The starting design is an antibody Fv, a heavy and a light variable domain, posed against META domain-containing protein. Structures and binding effects alike are computed estimates, and only experiments could confirm them.

Target sequence: MIKALTLTLTALVFSLVTSCNDTKKDPEKEEVTKAESITETSQENSNTIAFTDTKWQLVSLNGTDIANSKAFISFATQDNRVFGNAGCNNFTGTYKLKEDTFFKLSPLAITKKMCADMSIEKSFLNALETADNYVLNDNKLIIRKAKTAPLAVFIAVE
Starting design, heavy and light chains: VH: QVQLVQSGAEVKKPGSSVKVSCKASGYTFKYYDMNWVRQAPGQGLEWMGWIIIIVDVIYYNPKFKGRVTITADKSTSTAYMELSSLRSEDTAVYYCARTGNEGAVDYWGQGTTVTVSS VL: DIVMTQSPDSLAVSLGERATINCRSSQSLAIGFGEADLEWYQQKPGQPPKLLIYKVSTRYSGVPDRFSGSGSGTDFTLTISSLQAEDVAVYYCFHNMGNYDTFGGGTKVEIK

Predicted complex (target, then binder):
């Protein structure tokens, strides 16, 4: 055949000029379970933090910003353990994943400290019990029930 | 009250692009997903894609691969859909539609008629 | 891709009688650990669609109880137990789970 591809020749060969900054892979997008960023006016992120083995700091709960909270959750690859702090008490359990982003937590074992403010703890644990999936992009994780508004929003903390 | 107000009707030539806006009010924009749906004359509803605004994650119907760009501007509470390389079969009413607290689409914009005439 | 197929394409029913609309998906809509999340929309001429049913069988606020939804797996049904004049419309099922959503083809309901 022709040639043409030639041009193929060309340039392609120069390291496959594949160094183009394409977002790649994208055929279509659909998708898929994977979160995918496309180039938009102001969005440039391509380094999504892993869902597992990351400390996810709580920053919003039921649509209300949370400041100065120690609350976090982490999903360990080892033995599918889930653990964290609910603002006052620590919790631990296990989790299951299905179809990439759907999850379910075991009943959680929770320590029994008393703190001055326990309101975050109840709401956070309720959000964990209610949520059935997550969406993750860059350093931000949300959990929700189906496509509801986020029950909780987290940012990655190393 | 939740309200979605879309930009006005457009008449376009084949090969051009159209960008439809959807201004949201009455709720906290960033916490709710926005869908785009179109309906050609006499035809059914066709989902085009949606954006999860709080995390900036976008999903597209593969039928439109590469021709649709969905964005949102949180500072103006406005979602956008741009369809490029227009063809006569893109003549339709285009709707924005919010996914609400129940996880279902609960509010729709009034629709934007786009006519592609050759 | 999940394909949603509605039947019939059109349906004529006498006032006060039962109308039944079927929706079939090409794959199970029970994704993840939860139930299927299928919705039904009503659209009257010249208007945007309106939500009737979500999560297969839950009526949206303000929807009359003559509307009910049922089904599981791949087969779903919208029933109007006693058709009223204002129920003349096109009805769409809609899959609302996963990364990608789709509508059924629509069922036009008319008064016989």
């Amino acid at each position: 055949m022709i040639k043409a591809l030639t041009l193929t020749l060309t340039a392609l060969v120069f390291s496959l000029v594949t160094s183009c900054n394409d977002t790649k892979k994208d055929p279509e997008k659909e998708e898929v379970t994977k979160a995918e960023s496309i180039t938009e006016t102001s969005q440039e992120n391509s380094n999504t933090i892993a869902f597992t083995d990351t400390k996810w700091q709580l920053v919003s709960l039921n649509g209300t910003d949370i400041a100065n909270s120690k609350a976090f959750i982490s999903f360990a690859t080892q033995d599918n353990r889930v653990f964290g702090n609910a603002g006052c008490n620590n919790f631990t359990g296990t989790y299951k994943l299905k179809e990439d982003t759907f999850f379910k937590l075991s009943p959680l074992a929770i320590t029994k400290k008393m703190c001055a403010d326990m309101s975050i703890e109840k709401s956070f644990l309720n959000a964990l019990e209610t949520a059935d999936n997550y969406v993750l992009n860059d350093n931000k994780l949300i959990i929700r029930k189906a496509k509801t508004a986020p029950l909780a929003v987290f940012i990655a903390v190393e | 009250q939740v309200q979605l107000v879309q930009s006005g009707a457009e008449v376009k030539k084949p090969g051009s692009s159209v960008k439809v806006s959807c201004k949201a009010s009455g709720y906290t924009f960033k916490y709710y997903d926005m869908n785009w749906v179109r309906q050609a004359p006499g035809q059914g509803l066709e989902w085009m894609g949606w954006i999860i605004i709080i995390v900036d994650v976008i999903y597209y119907n593969p039928k439109f691969k590469g021709r649709v760009t969905i964005t949102a501007d949180k500072s103006t509470s406005t979602a956008y859909m741009e369809l490029s390389s227009l063809r006569s079969e893109d003549t339709a009413v285009y709707y924005c539609a919010r996914t609400g607290n129940e996880g279902a689409v609960d509010y729709w914009g009034q629709g934007t008629t786009v006519t592609v005439s050759s | 891709d999940i394909v949603m197929t509605q039947s019939p394409d059109s349906l004529a029913v006498s006032l006060g009688e039962r109308a039944t609309i079927n929706c079939r998906s090409s794959q199970s809509l029970a994704i993840g650990f939860g139930e299927a999340d299928l919705e039904w929309y009503q659209q009257k001429p010249g208007q945007p669609p309106k939500l009737l049913i979500y999560k297969v069988s839950t009526r949206y606020s303000g929807v009359p109880d003559r509307f009910s939804g049922s089904g599981s797996g791949t087969d779903f049904t919208l029933t109007i137990s006693s058709l009223q004049a204002e129920d003349v419309a096109v009805y769409y099922c809609f899959h609302n789970m996963g990364n990608y959503d789709t509508f059924g083809g629509g069922t036009k309901v008319e008064i016989k």

Numbering runs sequentially along each chain, not by an antibody scheme. The heavy chain covers most of the site. Its Y31 and Y32 sit against the target loop at G63, A149 and P150, D33 forms a salt bridge with target R144, and W50 and T99 pack on target K147. The second heavy loop, I52 through V57, lies along target strands at V135, N137, K140 and I142. In the light chain, F33 nestles among target K96 to K104, the backbone of G32 hydrogen-bonds to target K98 and E99, and N96 and D101 both hold target K147, D101 through a salt bridge.

## Trial 1: heavy Y31→F, light Y100→I

Heavy Y31, in the first CDR, packs on target G63 and P150. Light Y100, in the third CDR, has no steady target contact. The double mutant is superior by the score and becomes the baseline. F31 keeps both contacts and adds target S60, while I100 still touches nothing steadily. Losing a polar hydroxyl may suit the apolar surface of P150, though the two mutations are not separated.

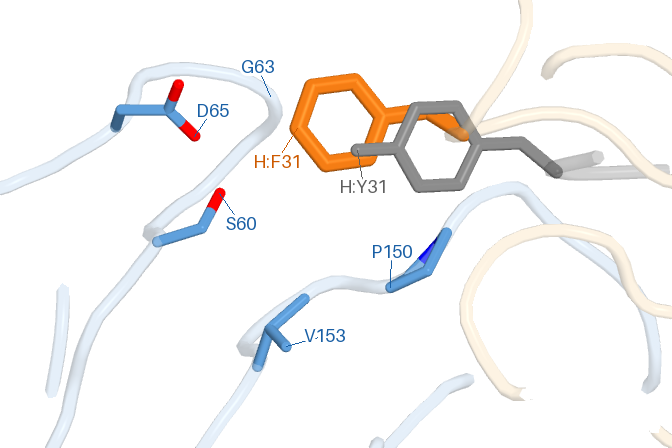
Heavy Y31→F near target S60, G63, D65, P150 and V153, with the old side chain gray, the new one orange and target residues blue. Only one of the repeated predictions is pictured each time, with dashes for its possible hydrogen bonds; the discussion ignores those that don't recur across predictions.

## Trial 2: heavy V55→M, G100→L and N101→L, light G32→F

Heavy V55 packs on target V135, K140 and I142, and its backbone hydrogen-bonds to N137. Heavy G100 and N101 only graze the loop around target T148. Light G32 offers its backbone to target K98 and E99. This mutant is strongly disfavored by the calculation, so the baseline stands. M55 keeps its contacts and adds L136; L100 and L101 still only graze T148. F32 packs on target E99 and F102, but the backbone bonds are gone. A bulky ring where glycine had no side chain may be what displaces them.

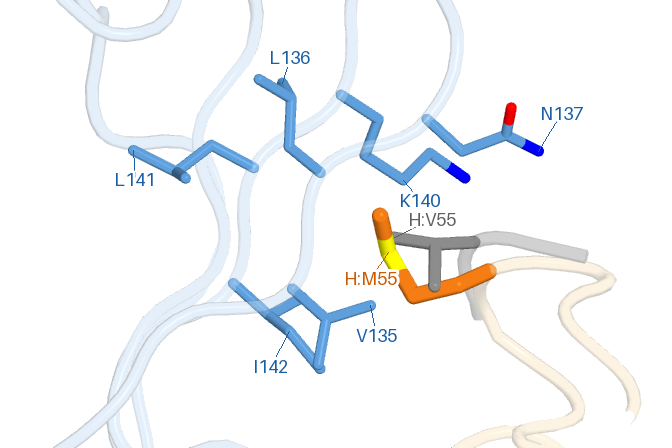
Heavy V55→M beside target V135, L136, N137, K140, L141 and I142.

## Trial 3: heavy D33→E, Y59→L

Heavy D33 makes the salt bridge with target R144, and heavy Y59, at the end of the second CDR, packs on target I2. The predicted effect is negative, and large; the baseline is unchanged. The model gives no reliable placement for this mutant, so its contacts can't be read. Glutamate keeps the negative charge but is longer, which may upset the pairing with R144.

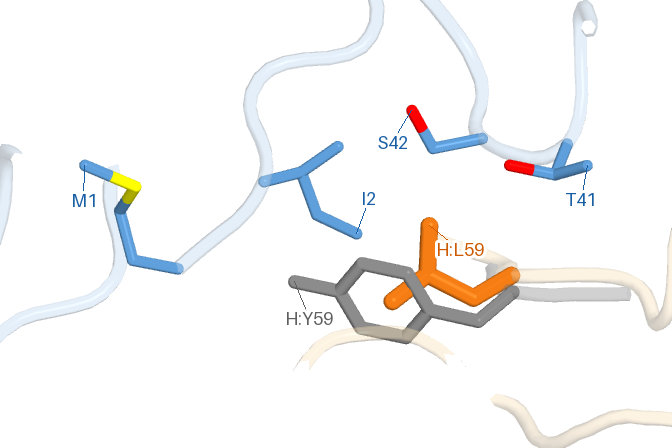
Heavy Y59→L, laid onto the earlier design's pose, near target M1, I2, T41 and S42.

## Trial 4: heavy F31→Y, light M97→I

This mutant restores the original tyrosine at heavy 31, where F31 packs on target S60, G63 and P150. Light M97, in the third CDR, packs on target F102. The pair is inferior by the score, and the baseline stays. Y31 now hydrogen-bonds to target S60 and D65 but leaves P150, and I97 has only slight contact with F102 and K147. The new polar bonds perhaps don't repay the lost apolar contact, yet I97 may share the blame.

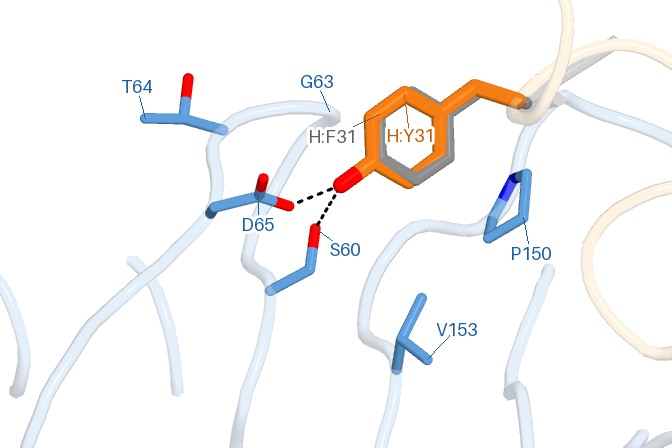
Heavy F31→Y near target S60, G63, T64, D65, P150 and V153.

## Trial 5: heavy I58→Y, G103→A

Heavy I58, in the second CDR, lightly brushes target T41. Heavy G103, in the third, makes slight contact with target K147 and T148. Together the mutations are predicted to improve binding, and the mutant is the new baseline. Y58 still only brushes the target, now at S42 and Q43, whereas A103 packs on K147. Heavy I52 also gains R144, while a salt bridge from heavy K30 to target D65 disappears. Alanine's added methyl plausibly explains the firmer contact with K147.

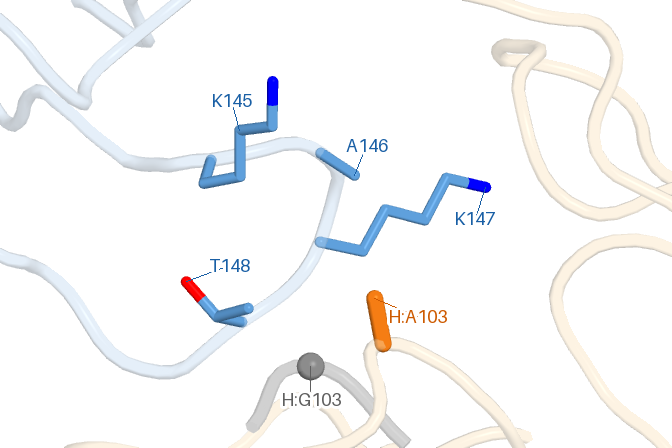
Heavy G103→A near target K145, A146, K147 and T148.

## Trial 6: heavy K30→I, light G34→R

Neither residue has a steady target contact in the baseline; both lie in first CDRs. By the calculation the mutant is neutral, essentially level with the baseline, which is kept. I30 still touches nothing steadily. R34 packs on target D132 and A146 and forms a salt bridge with D132, as opposite charges should allow. Against that, light G32 loses its backbone bond to K98, light M97 leaves F102, and heavy K74 comes near the like-charged K140. Gains and losses may cancel.

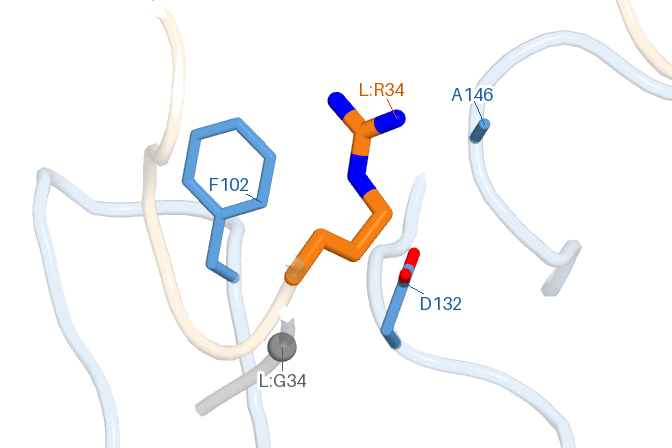
Light G34→R near target F102, D132 and A146.

## Trial 7: heavy Y32→D, T99→L

Heavy Y32 packs on target A149, and heavy T99, in the third CDR, packs on target K147. The mutant is predicted to impair binding severely, and the baseline remains. L99 still packs on K147, but D32 hardly reaches A149, and light M97 loses F102 as the pose shifts. A small charged side chain probably covers an alanine less well than a tyrosine does.

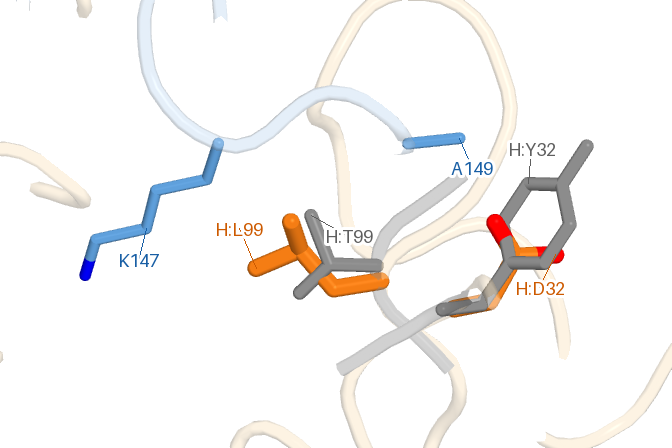
Heavy Y32→D and T99→L near target K147 and A149.

## Trial 8: heavy A103→G, light I100→Y

Both mutations return to starting residues. Heavy A103 packs on target K147; light I100 only brushes target T41. The calculation disfavors the mutant, leaving the baseline in place. G103 falls back to slight contact with K147 and T148, and Y100 merely brushes T39. Heavy I52 loses R144, although the K30 to D65 salt bridge returns. Removing the methyl likely weakens the K147 contact, but the light-chain change can't be excluded.

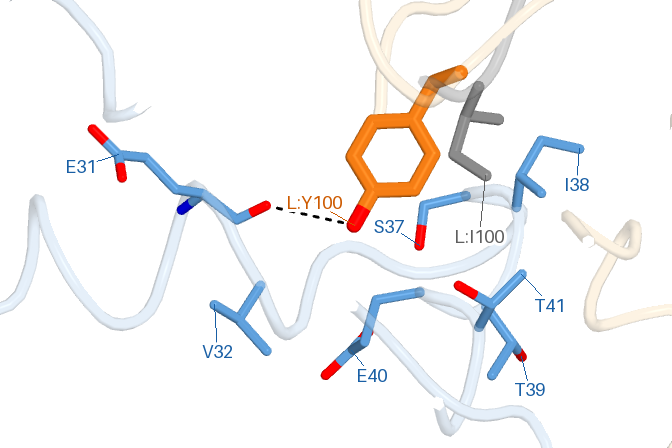
Light I100→Y near target E31, V32, S37, I38, T39, E40 and T41.

## Trial 9: heavy F31→T and Y58→F, light F33→Y and N96→G

Heavy F31 packs on target G63 and P150, and heavy Y58 brushes S42 and Q43. Light F33 packs across target K96, L97, K98, F102, F103 and K104, while light N96 lightly touches K147. The predicted effect is negative, and the baseline holds. T31 is reduced to glancing contact with A149 and P150, F58 is much as before, and Y33 keeps only K98, F103 and K104. G96 gains a backbone bond to K147. Threonine is perhaps too small to replace the ring at position 31.

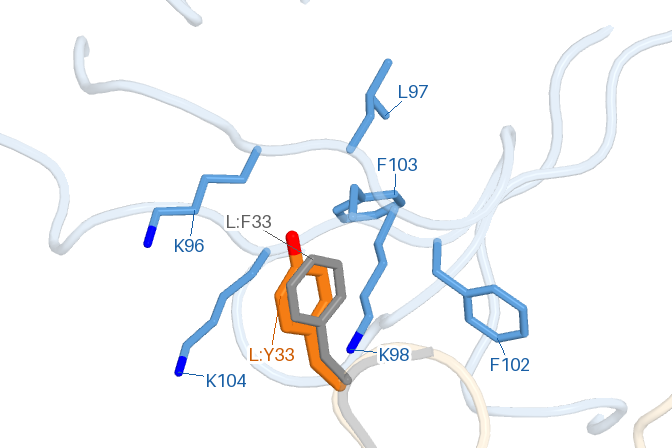
Light F33→Y near target K96, L97, K98, F102, F103 and K104, with the old binder laid onto the new pose.

## Trial 10: heavy I54→P, Y59→P

The backbone of heavy I54 hydrogen-bonds to target K140, and its side chain packs on I142 and P150. Heavy Y59 packs on target T41. This mutant is far inferior by the score; the baseline is retained. P54 keeps the K140 bond and P150 but loses I142, and P59 still packs on T41. Elsewhere, F31 leaves P150, I52 leaves R144 and V57 leaves V135. Proline's compact, rigid ring may fit this loop poorly.

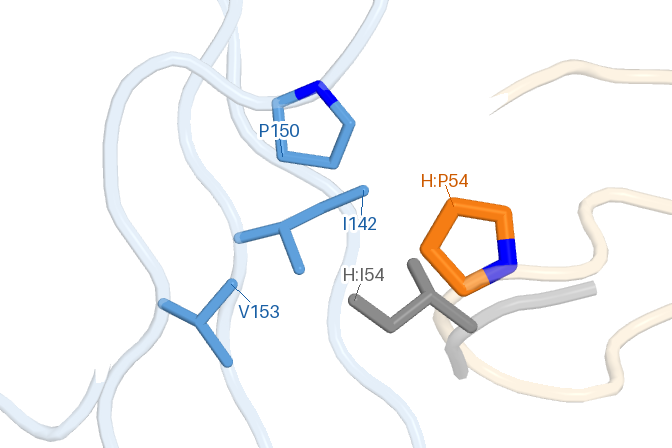
Heavy I54→P near target I142, P150 and V153.

## Trial 11: heavy I52→E, light F33→Y

Heavy I52, in the second CDR, packs on target V135 and R144. Light F33 again lies across target K96 to K104. The calculation disfavors the mutant by a wide margin, and the baseline stands. No trustworthy pose emerges, so new contacts are unknown. A charged glutamate is likely a poor partner for V135, even with R144 nearby.

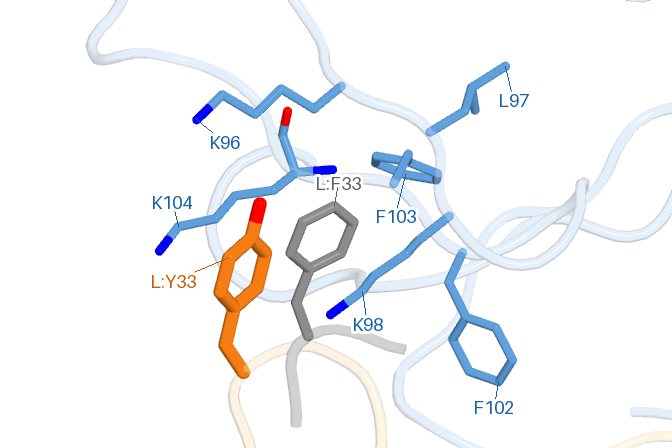
Light F33→Y, laid onto the earlier design's pose, near target K96, L97, K98, F102, F103 and K104.

## Trial 12: heavy Y58→L, Y59→D

Heavy Y58 brushes target S42 and Q43, and its neighbor Y59 packs on T41. The mutant is predicted to impair binding, so the baseline is kept. Neither L58 nor D59 holds a steady contact. The pose also shifts, costing the D33 to R144 salt bridge and the F31 contact with P150. Aspartate is probably too small to replace tyrosine's reach to T41.

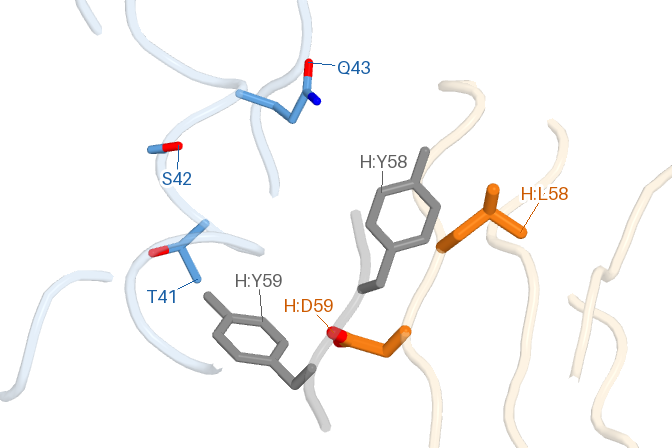
Heavy Y58→L and Y59→D near target T41, S42 and Q43.

## Trial 13: heavy D33→E, light G32→L

Heavy D33 pairs with target R144, and light G32 hydrogen-bonds through its backbone to target K98 and E99. By the score this mutant is greatly inferior; the baseline is untouched. Its pose is too uncertain to interpret. Leucine's added bulk at 32 may crowd the backbone contact, though D33→E could equally matter.

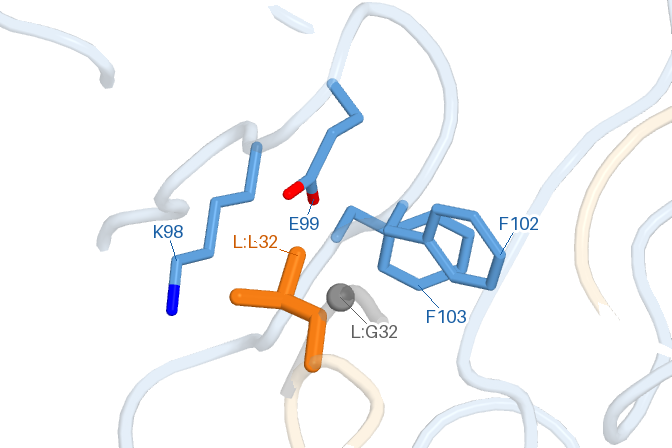
Light G32→L, laid onto the earlier design's pose, near target K98, E99, F102 and F103.

## Trial 14: heavy D56→T, Y59→L and A103→L, light G98→Y

The backbones of heavy D56 and light G98 hydrogen-bond to target N137 and K147, respectively. Heavy Y59 packs on T41 and heavy A103 on K147. The predicted effect is strongly negative, and the baseline carries on. T56 only grazes N137 and K140, L59 has no steady contact, L103 moves to T148, and Y98 packs on E99 and F102 without the K147 bond. Heavy F31 and Y32 also lose their loop contacts. Larger side chains at 98 and 103 may push the chains out of register.

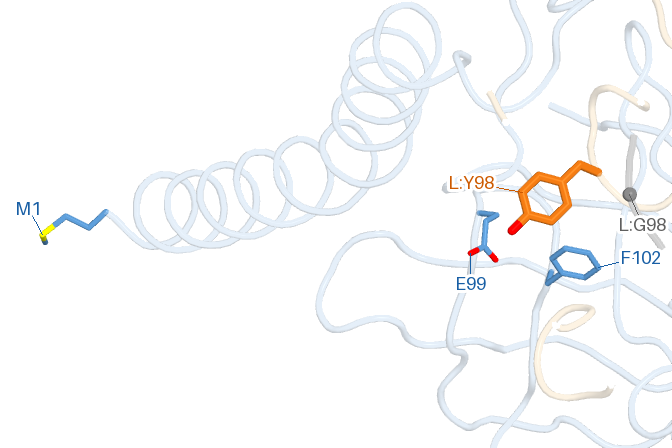
Light G98→Y near target M1, E99 and F102.

## Trial 15: heavy D33→W, V55→H

Heavy D33 holds target R144 by its salt bridge; heavy V55 packs on V135, K140 and I142, with a backbone bond to N137. Binding is predicted to suffer heavily, and the baseline does not change. The modelled placement is unreliable. Tryptophan has no charge to pair with R144, which may contribute.

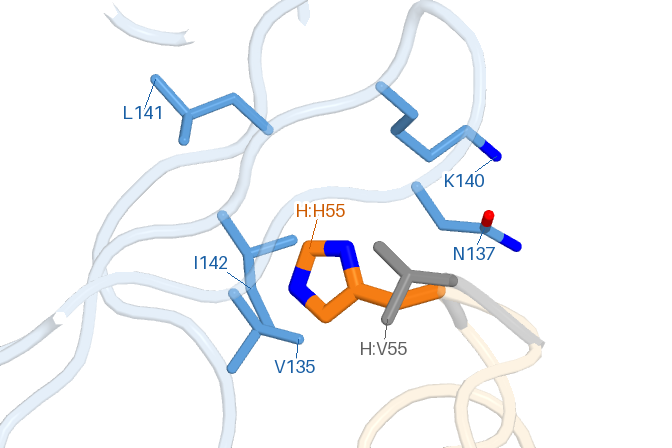
Heavy V55→H, laid onto the earlier design's pose, near target V135, N137, K140, L141 and I142.

## Trial 16: heavy Y32→F, V57→T, G100→E, N101→Q

Heavy Y32 packs on target A149, and V57 packs on V135 and N137. G100 and N101 make only slight contact around T148. The mutant is heavily disfavored by the calculation; the baseline persists. Again no dependable pose shows what the new residues do. Threonine's polar hydroxyl may suit V135 less than valine does, but four mutations leave the cause open.

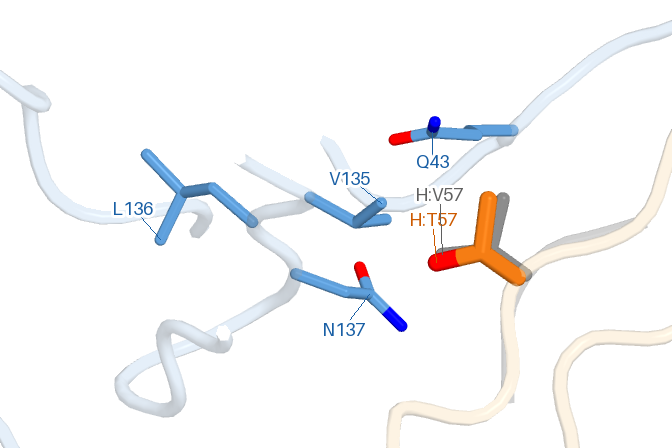
Heavy V57→T, laid onto the earlier design's pose, near target Q43, V135, L136 and N137.

## Trial 17: heavy Y58→T, light G34→R, M97→I and D101→N

Heavy Y58 brushes target S42 and Q43, and light G34 touches nothing steadily. Light M97 packs on F102, and light D101 forms a salt bridge with K147. The mutant is favored by the calculation and replaces the baseline. T58 has no steady contact and I97 only a slight one, but R34 packs on F102, D132 and A146 and pairs with D132. N101 swaps the salt bridge for a hydrogen bond to K147, and light N96 now packs there too. Heavy I52 loses R144, and G32 its bond to K98. The opposite charges of R34 and D132 probably help, though the gain belongs to the group.

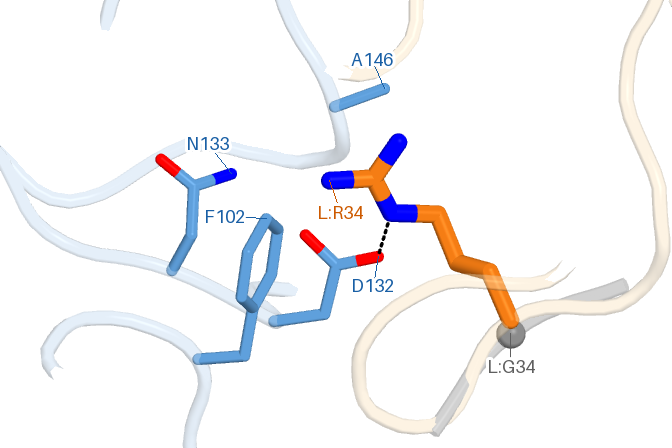
Light G34→R near target F102, D132, N133 and A146.

## The final design

This last mutant is the overall best, predicted to bind far better than the starting design.

Final design, heavy and light chains: VH: QVQLVQSGAEVKKPGSSVKVSCKASGYTFKFYDMNWVRQAPGQGLEWMGWIIIIVDVTYYNPKFKGRVTITADKSTSTAYMELSSLRSEDTAVYYCARTGNEAAVDYWGQGTTVTVSS VL: DIVMTQSPDSLAVSLGERATINCRSSQSLAIGFREADLEWYQQKPGQPPKLLIYKVSTRYSGVPDRFSGSGSGTDFTLTISSLQAEDVAVYYCFHNIGNINTFGGGTKVEIK

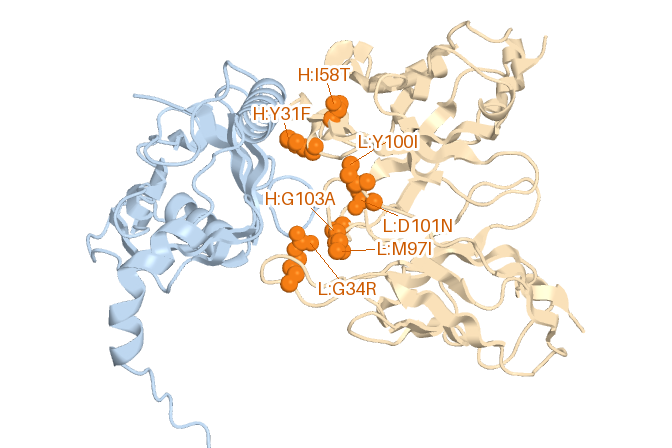
The whole final complex, with the target pale blue, the binder pale orange and the side chains that differ from the start shown as orange spheres.

## What this target wants from a binder

The predictions favor a heavy chain that keeps aspartate at 33 for target R144: glutamate and tryptophan there appear only in strongly disfavored mutants. They also favor apolar side chains at heavy 52, 54, 55 and 57 along the V135 to I142 strands, with the backbone bonds to N137 intact. Glutamate at 52, proline at 54, histidine at 55 and threonine at 57 all fare badly, but always in company. So does methionine at 55, so apolar character alone may not suffice.

At heavy 31, phenylalanine against P150 looks better than tyrosine or threonine. Tyrosine at 32 and 59 is best left alone, and a small alanine at 103 seems to suit K147 better than glycine or leucine.

On the light chain, the predictions favor phenylalanine at 33, glycine at 32 and 98 where the backbone does the bonding, and polar residues at 96 and 101 for K147. Arginine at 34 can reach D132, although it is neutral in one combination and part of a gain in another. What to avoid, then, is bulk at those glycines, charge against V135, and loss of the acid facing R144. Because nearly every lesson comes from combined mutations, each deserves testing alone.